# Side-chain changes in a minibinder against a CdvA-like protein

The target is a CdvA-like coiled-coil domain-containing protein from Thermoproteota, and the sequence used here may be one domain of it. The binding site is mostly helical and mixes methionines and aromatic residues with charged side chains.

Target sequence: MSISIESIAPVIGQTITDVYGRKAGVLVSIYSDIDGKVTAIEIMVNDSHYETLPSERLEHGVDGLKILPEWLVEAKKLERKLDILKKRFKATEELYKKNQIPAHAYRELKDKFSKEVEKAKVEVKNIKDVLRRRLYELENFVIHIEKAMTHLMVNYTAGEVPENGFKISADLMRFARQTALEEKKDLEKHVSLIEKLEQELVSVTTSGAEEQSLVPPVPATASASATPLSVKVVS

The starting design, a minibinder of 71 residues: SRRPVTDAEVDRLARRLAALLVRKGREARGDSPDDPNGPSDDLFDFMVAVIFAILRLYYTDDQIRAIAAAV

Structure prediction before any mutation:
């Protein structure tokens, strides 16, 4: 996702939003490399709080420049990693079945792959904790908004709040609740997707382990032991 | 009662309560009942959603039935 400085420079000085439409801050500076590719941006959240956001947190499309939540960036990275690991394992198994890689190379790839799968399982556990923590934060925020709105409604019923002020304030809280629930829905979707991708990866490794034990490599034999039995391409 | 209160029943109660709150608030300020300046449909639905949440979080089914009968 390569963003040019020229494409986002027009929004310098303007408020940018996250992908849910909530205000993230004012775009105050752009960091780019020598080729004019954006590497990061600086946003002003408030007068005393500036943040540098890396380019991976940016989404630029027909709706303009939007900020991705960090959990979404990290979840998508892990989703791609799980899918790549699954594809690489399948390719390695296919090459071995076709006698296109030698047995020692296959075992080395399988050992490396097994370590990567175990590392990925730890990453799945860690990302799910991050996603669940954010879910709890959003659930608590929704309850907080509902409490504040209840108090506003009581004051309104008592005639203590003018109609226009009630409408403006209630609309702000309605938007805050709606966008929190949208993010929660996305979190739940990504938890399910990560669980599905992990299950698919485990399933492929289980099938491969059974297939390996059923079709063991044929070792070299006799005085032609230096002659390779079958040379396979590693993938 | 023996039968659980359904979400549809709670939604109906929440809508009646939201309408009551709007009417009482406008009366307390002396607004004309014919004035179209009441909450928009979206804002009214938000009020309903908040009341629905309060009913489900803090009230038993028996208490919800009692409120419904009194309204």

All structures here are computer models of the binder with its target, and every outcome is predicted from them rather than measured.

The site runs from target I143 to R177, with nonpolar M149, M153 and F166 among its helical residues and a short loop around V161. The binder meets it with helix 1, helix 2 and the loop between them. Each trial makes one change to the current lead, the best design so far, and is compared with that lead.

Trial 1. With A53H, in helix 2, the design is about as likely to bind as the start, by the model. The alanine only grazes target E146, whereas histidine rests against it and forms a hydrogen bond. Binder I54 also gains contact with target T150. The cost of removing water from polar groups may offset these additions, and the starting design remains the lead.

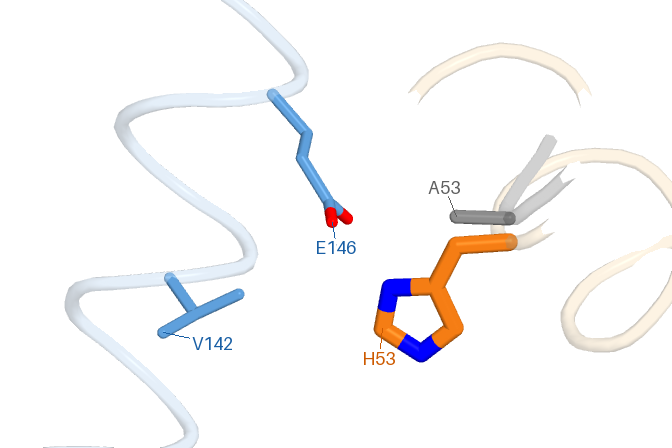
A53H beside target V142 and E146, with the old side chain in gray, the new one in orange and target residues in blue. Dashes in these pictures mark polar contacts in a single prediction; the text goes by what most predictions agree on, which may be fewer bonds.

Trial 2. L21V, in helix 1, is expected to give a stronger binder. Leucine touches target M153 and T157, and the shorter valine keeps only M153. However, binder K24 now reaches target T157, and binder I51 meets target M153. A smaller side chain may let its neighbors settle closer to the target. V21 is carried forward.

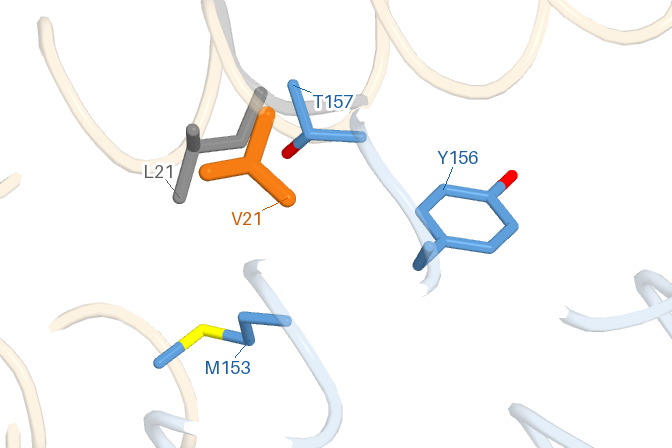
L21V with target M153, Y156 and T157.

Trial 3. G25Y, also in helix 1, makes the design far less likely to bind, by the model. The glycine lies just within reach of target Y156 and T157. With tyrosine, the binder cannot be placed reliably, so there are no new contacts to interpret. Glycine has no side chain, and a large ring probably does not fit in its place. The lead keeps G25.

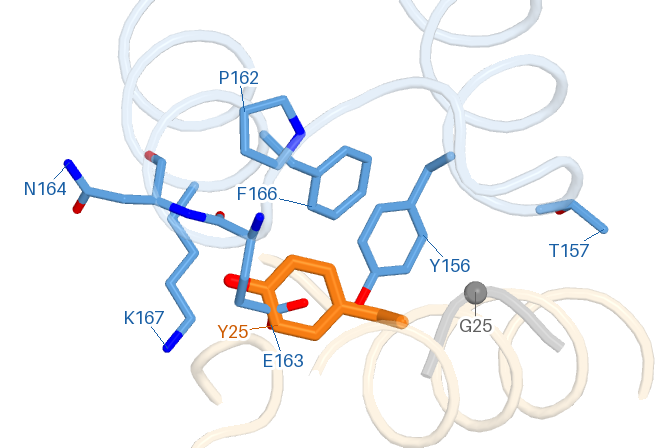
G25Y laid onto the earlier design's pose, with target residues including Y156, T157, E163 and F166.

Trial 4. The M47N variant, changed in helix 2, is expected to be a much weaker binder. Methionine nestles against target M153 and F166, while the asparagine variant yields no dependable complex. A short, polar amide is plausibly a poor substitute for a flexible, oily chain on this nonpolar patch. M47 stays.

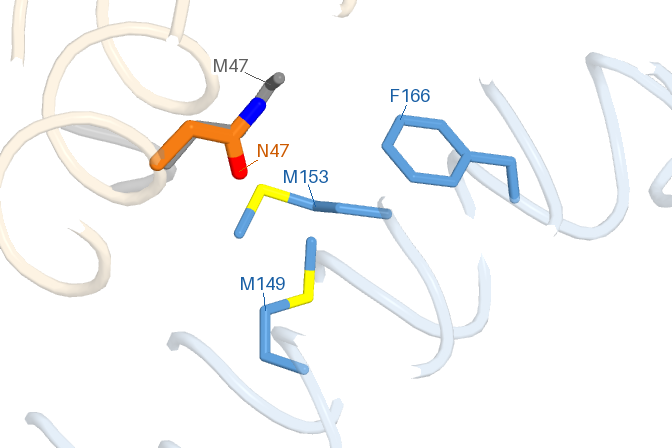
M47N with target M149, M153 and F166.

Trial 5. After R29N, in helix 1, the model rates the design more likely to bind. In the current lead, arginine simply leans on target E163. Asparagine instead forms a hydrogen bond to the backbone of target V161 and touches target P162. Its short amide seems well matched to this loop, where the backbone offers a polar partner. The lead takes on N29, and its V21 gains contact with target T157.

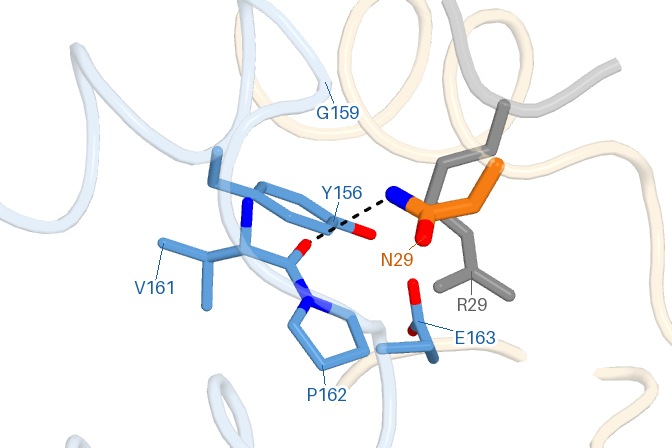
R29N with target Y156, G159, V161, P162 and E163.

Trial 6. V21L restores the starting leucine and is expected to make a weaker binder. Both side chains now touch target M153 and T157, but with leucine, binder I51 loses its contact with target M153. This mirrors trial 2 and suggests that the size of residue 21 matters through its effect on nearby packing. Valine is retained.

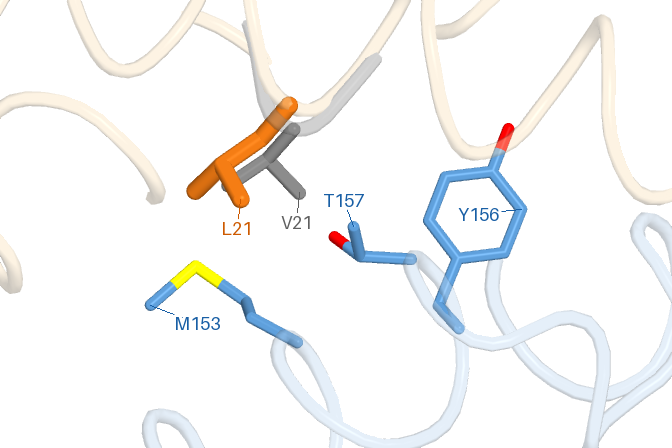
V21L with target M153, Y156 and T157.

Trial 7. With L57R, in helix 2, the design is expected to be a stronger binder. Leucine lies against target I143. Arginine preserves that contact and adds a salt bridge to target E146. It probably suits this mixed surface because it has both a hydrocarbon stem and a positive tip. R57 joins the lead.

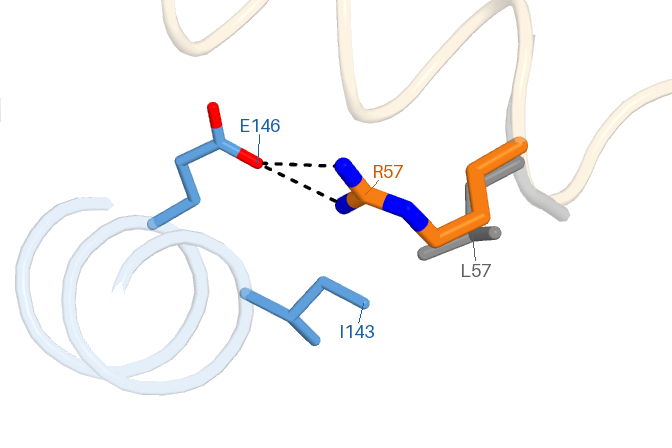
L57R with target I143 and E146.

Trial 8. R57Y leaves the design less likely to bind, by the model. Tyrosine still covers target I143, but the salt bridge to target E146 disappears. Leucine, arginine and tyrosine all reach I143, so the charge pairing is the likeliest source of arginine's advantage. The lead keeps R57.

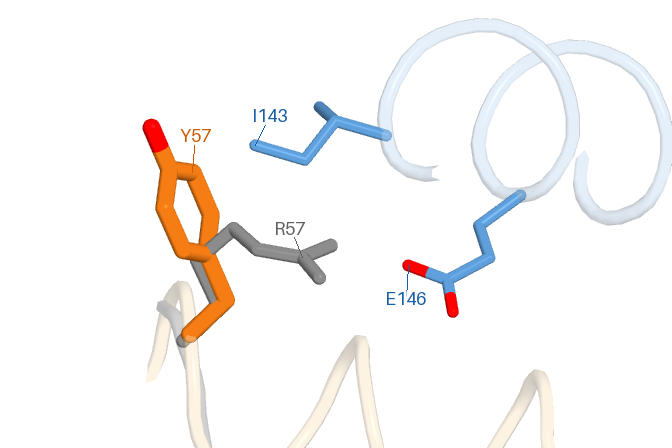
R57Y with target I143 and E146.

Trial 9. D31I, in the binder's loop, is expected to produce a stronger binder. Aspartate has no lasting target contact in the current lead, whereas isoleucine rests against target E163. Binder R26 also gains packing against E163, and binder L43 against target D171. The benefit may come from the added packing, from removing a negative charge near a glutamate, or from both. I31 is carried forward.

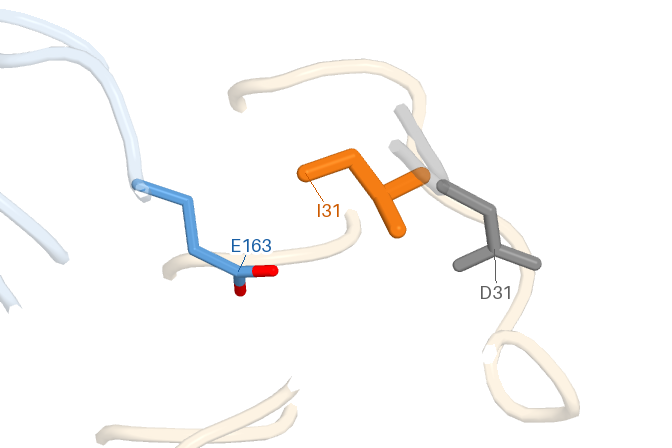
D31I with target E163.

Trial 10. By the model, F46Y in helix 2 makes binding less likely. Either ring sits against target M149, M173, R174 and R177, so the local contacts do not explain the difference. Farther away, binder N29 loses its contact with target P162 and a hydrogen bond that it makes, in the current lead, to the backbone of target E163. The added hydroxyl may shift the binder's position. F46 stays.

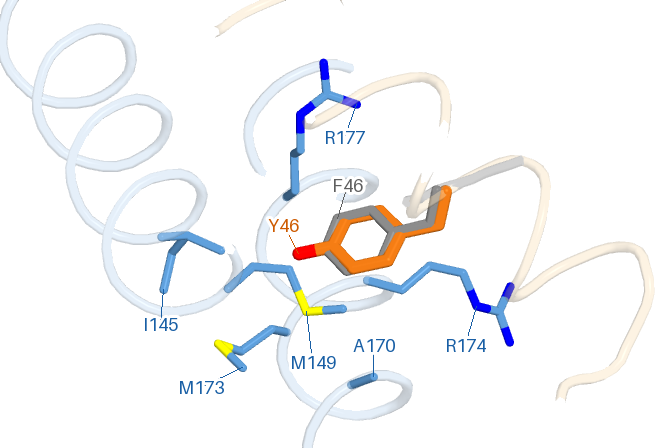
F46Y with target residues including M149, M173, R174 and R177.

Trial 11. The G25S variant is expected to be a weaker binder. Where glycine only brushes the surface, serine presses against target Y156 and forms a hydrogen bond to its backbone. Yet binder V21 loses target M153 and T157, and binder R26 loses its packing against target E163. Even a small side chain appears to prop helix 1 away from the target, at a cost the new bond does not repay. The change is dropped.

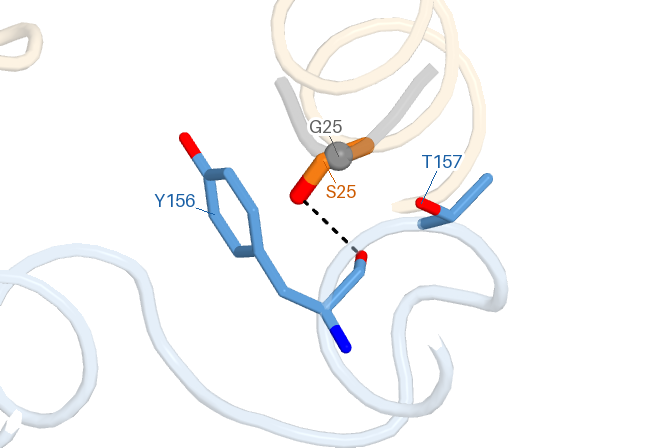
G25S with target Y156 and T157.

Trial 12. With G25L, the model finds the design far less likely to bind. Glycine's light contact with target Y156 and T157 gives way to a complex too uncertain to interpret. Taken with serine and tyrosine, this points to a lack of room, with bulky side chains costing more than a small one. Glycine remains.

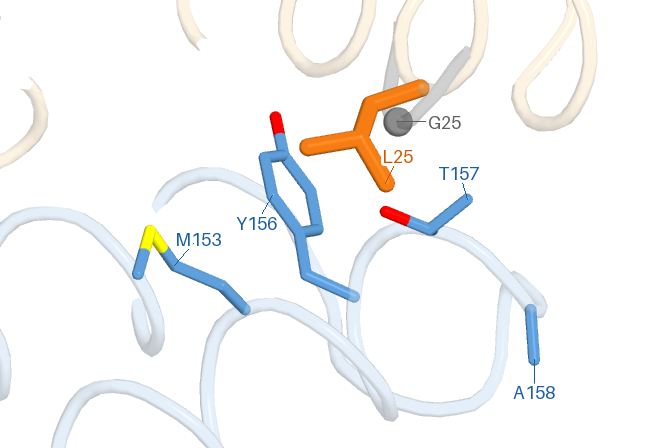
G25L with target M153, Y156, T157 and A158.

Trial 13. L43E, in helix 2, is expected to give a binder of about the same strength. Leucine touches target K167, A170 and D171. Glutamate loses A170 and forms a salt bridge with K167, but brings its negative charge close to D171. Elsewhere, the backbone hydrogen bond to target K167 passes from binder N37 to G38, binder D42 meets target R174, and binder N29 loses its contacts with target P162 and E163. Gains and losses seem to cancel, and the lead keeps L43.

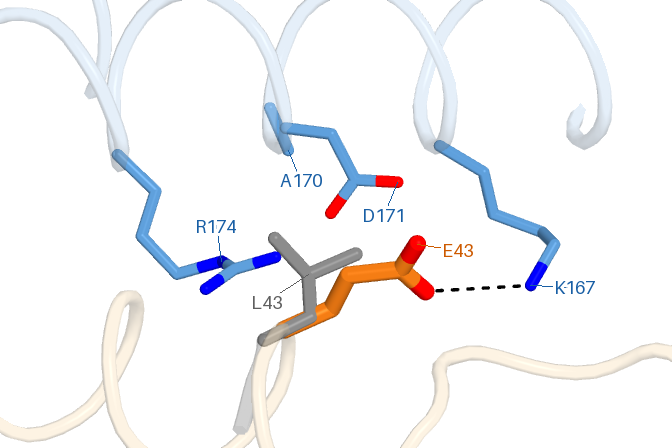
L43E with target K167, A170, D171 and R174.

Trial 14. K24H, in helix 1, leaves the modeled likelihood of binding essentially unchanged. Histidine lies against target T157 as lysine does, although binder V21 loses its own contact with that threonine. The position does not appear to depend on lysine in particular, but K24 stays in the lead.

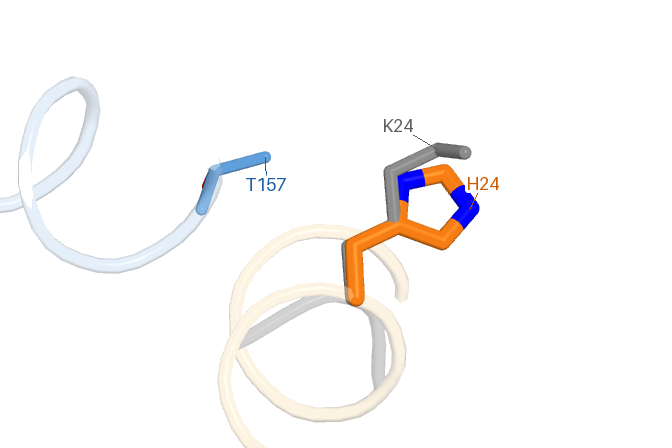
K24H with target T157.

Trial 15. F46D is expected to yield a weaker binder. Aspartate keeps contact with target R174 and forms a salt bridge with target R177, but gives up the ring's contacts with target M149 and M173. Binder R26 also loses its packing and salt bridge with target E163. On the other side of the balance, binder N29 touches E163, binder D35 no longer sits near its like charge, and binder V50 reaches target R177. These gains apparently cannot make up for the losses, and F46 is retained.

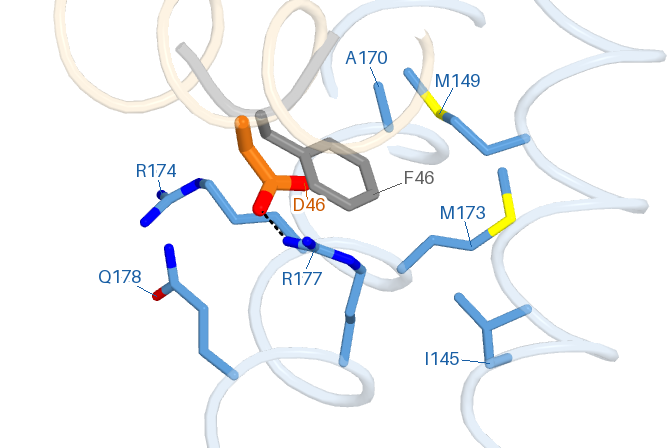
F46D with target residues including M149, M173, R174 and R177.

The best design overall is the lead from trial 9, which carries L21V, R29N, D31I and L57R. It is expected to be a much stronger binder than the start, and its interface is modeled with confidence.

Final sequence: SRRPVTDAEVDRLARRLAALVVRKGREANGISPDDPNGPSDDLFDFMVAVIFAILRRYYTDDQIRAIAAAV

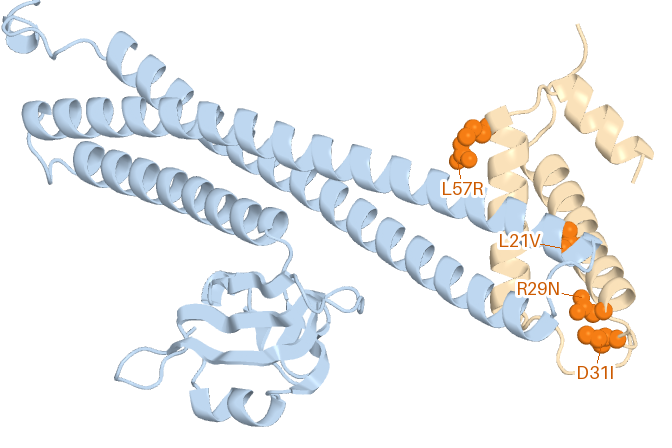
The whole final complex, with the target in pale blue, the binder in pale orange and the side chains changed by L21V, R29N, D31I and L57R as orange spheres.

Against this target, the predictions favor a nonpolar core on binder helix 2: methionine at 47 against target M153 and F166, and phenylalanine at 46 against target M149, M173, R174 and R177, with binder V50 and I51 alongside. At binder position 57, they favor a long, positive side chain that touches target I143 while pairing with target E146. Helix 1 does best with compact residues: valine at 21, glycine at 25, and asparagine at 29 to bond with the target's backbone. In the binder's loop, isoleucine at 31 is preferred to aspartate beside target E163. Binder positions 24, 43 and 53 each tolerate the one alternative tried. The predictions argue against any side chain at 25, a short polar residue at 47, and tyrosine or aspartate at 46, and more broadly against gaining a hydrogen bond or salt bridge at the expense of close nonpolar packing.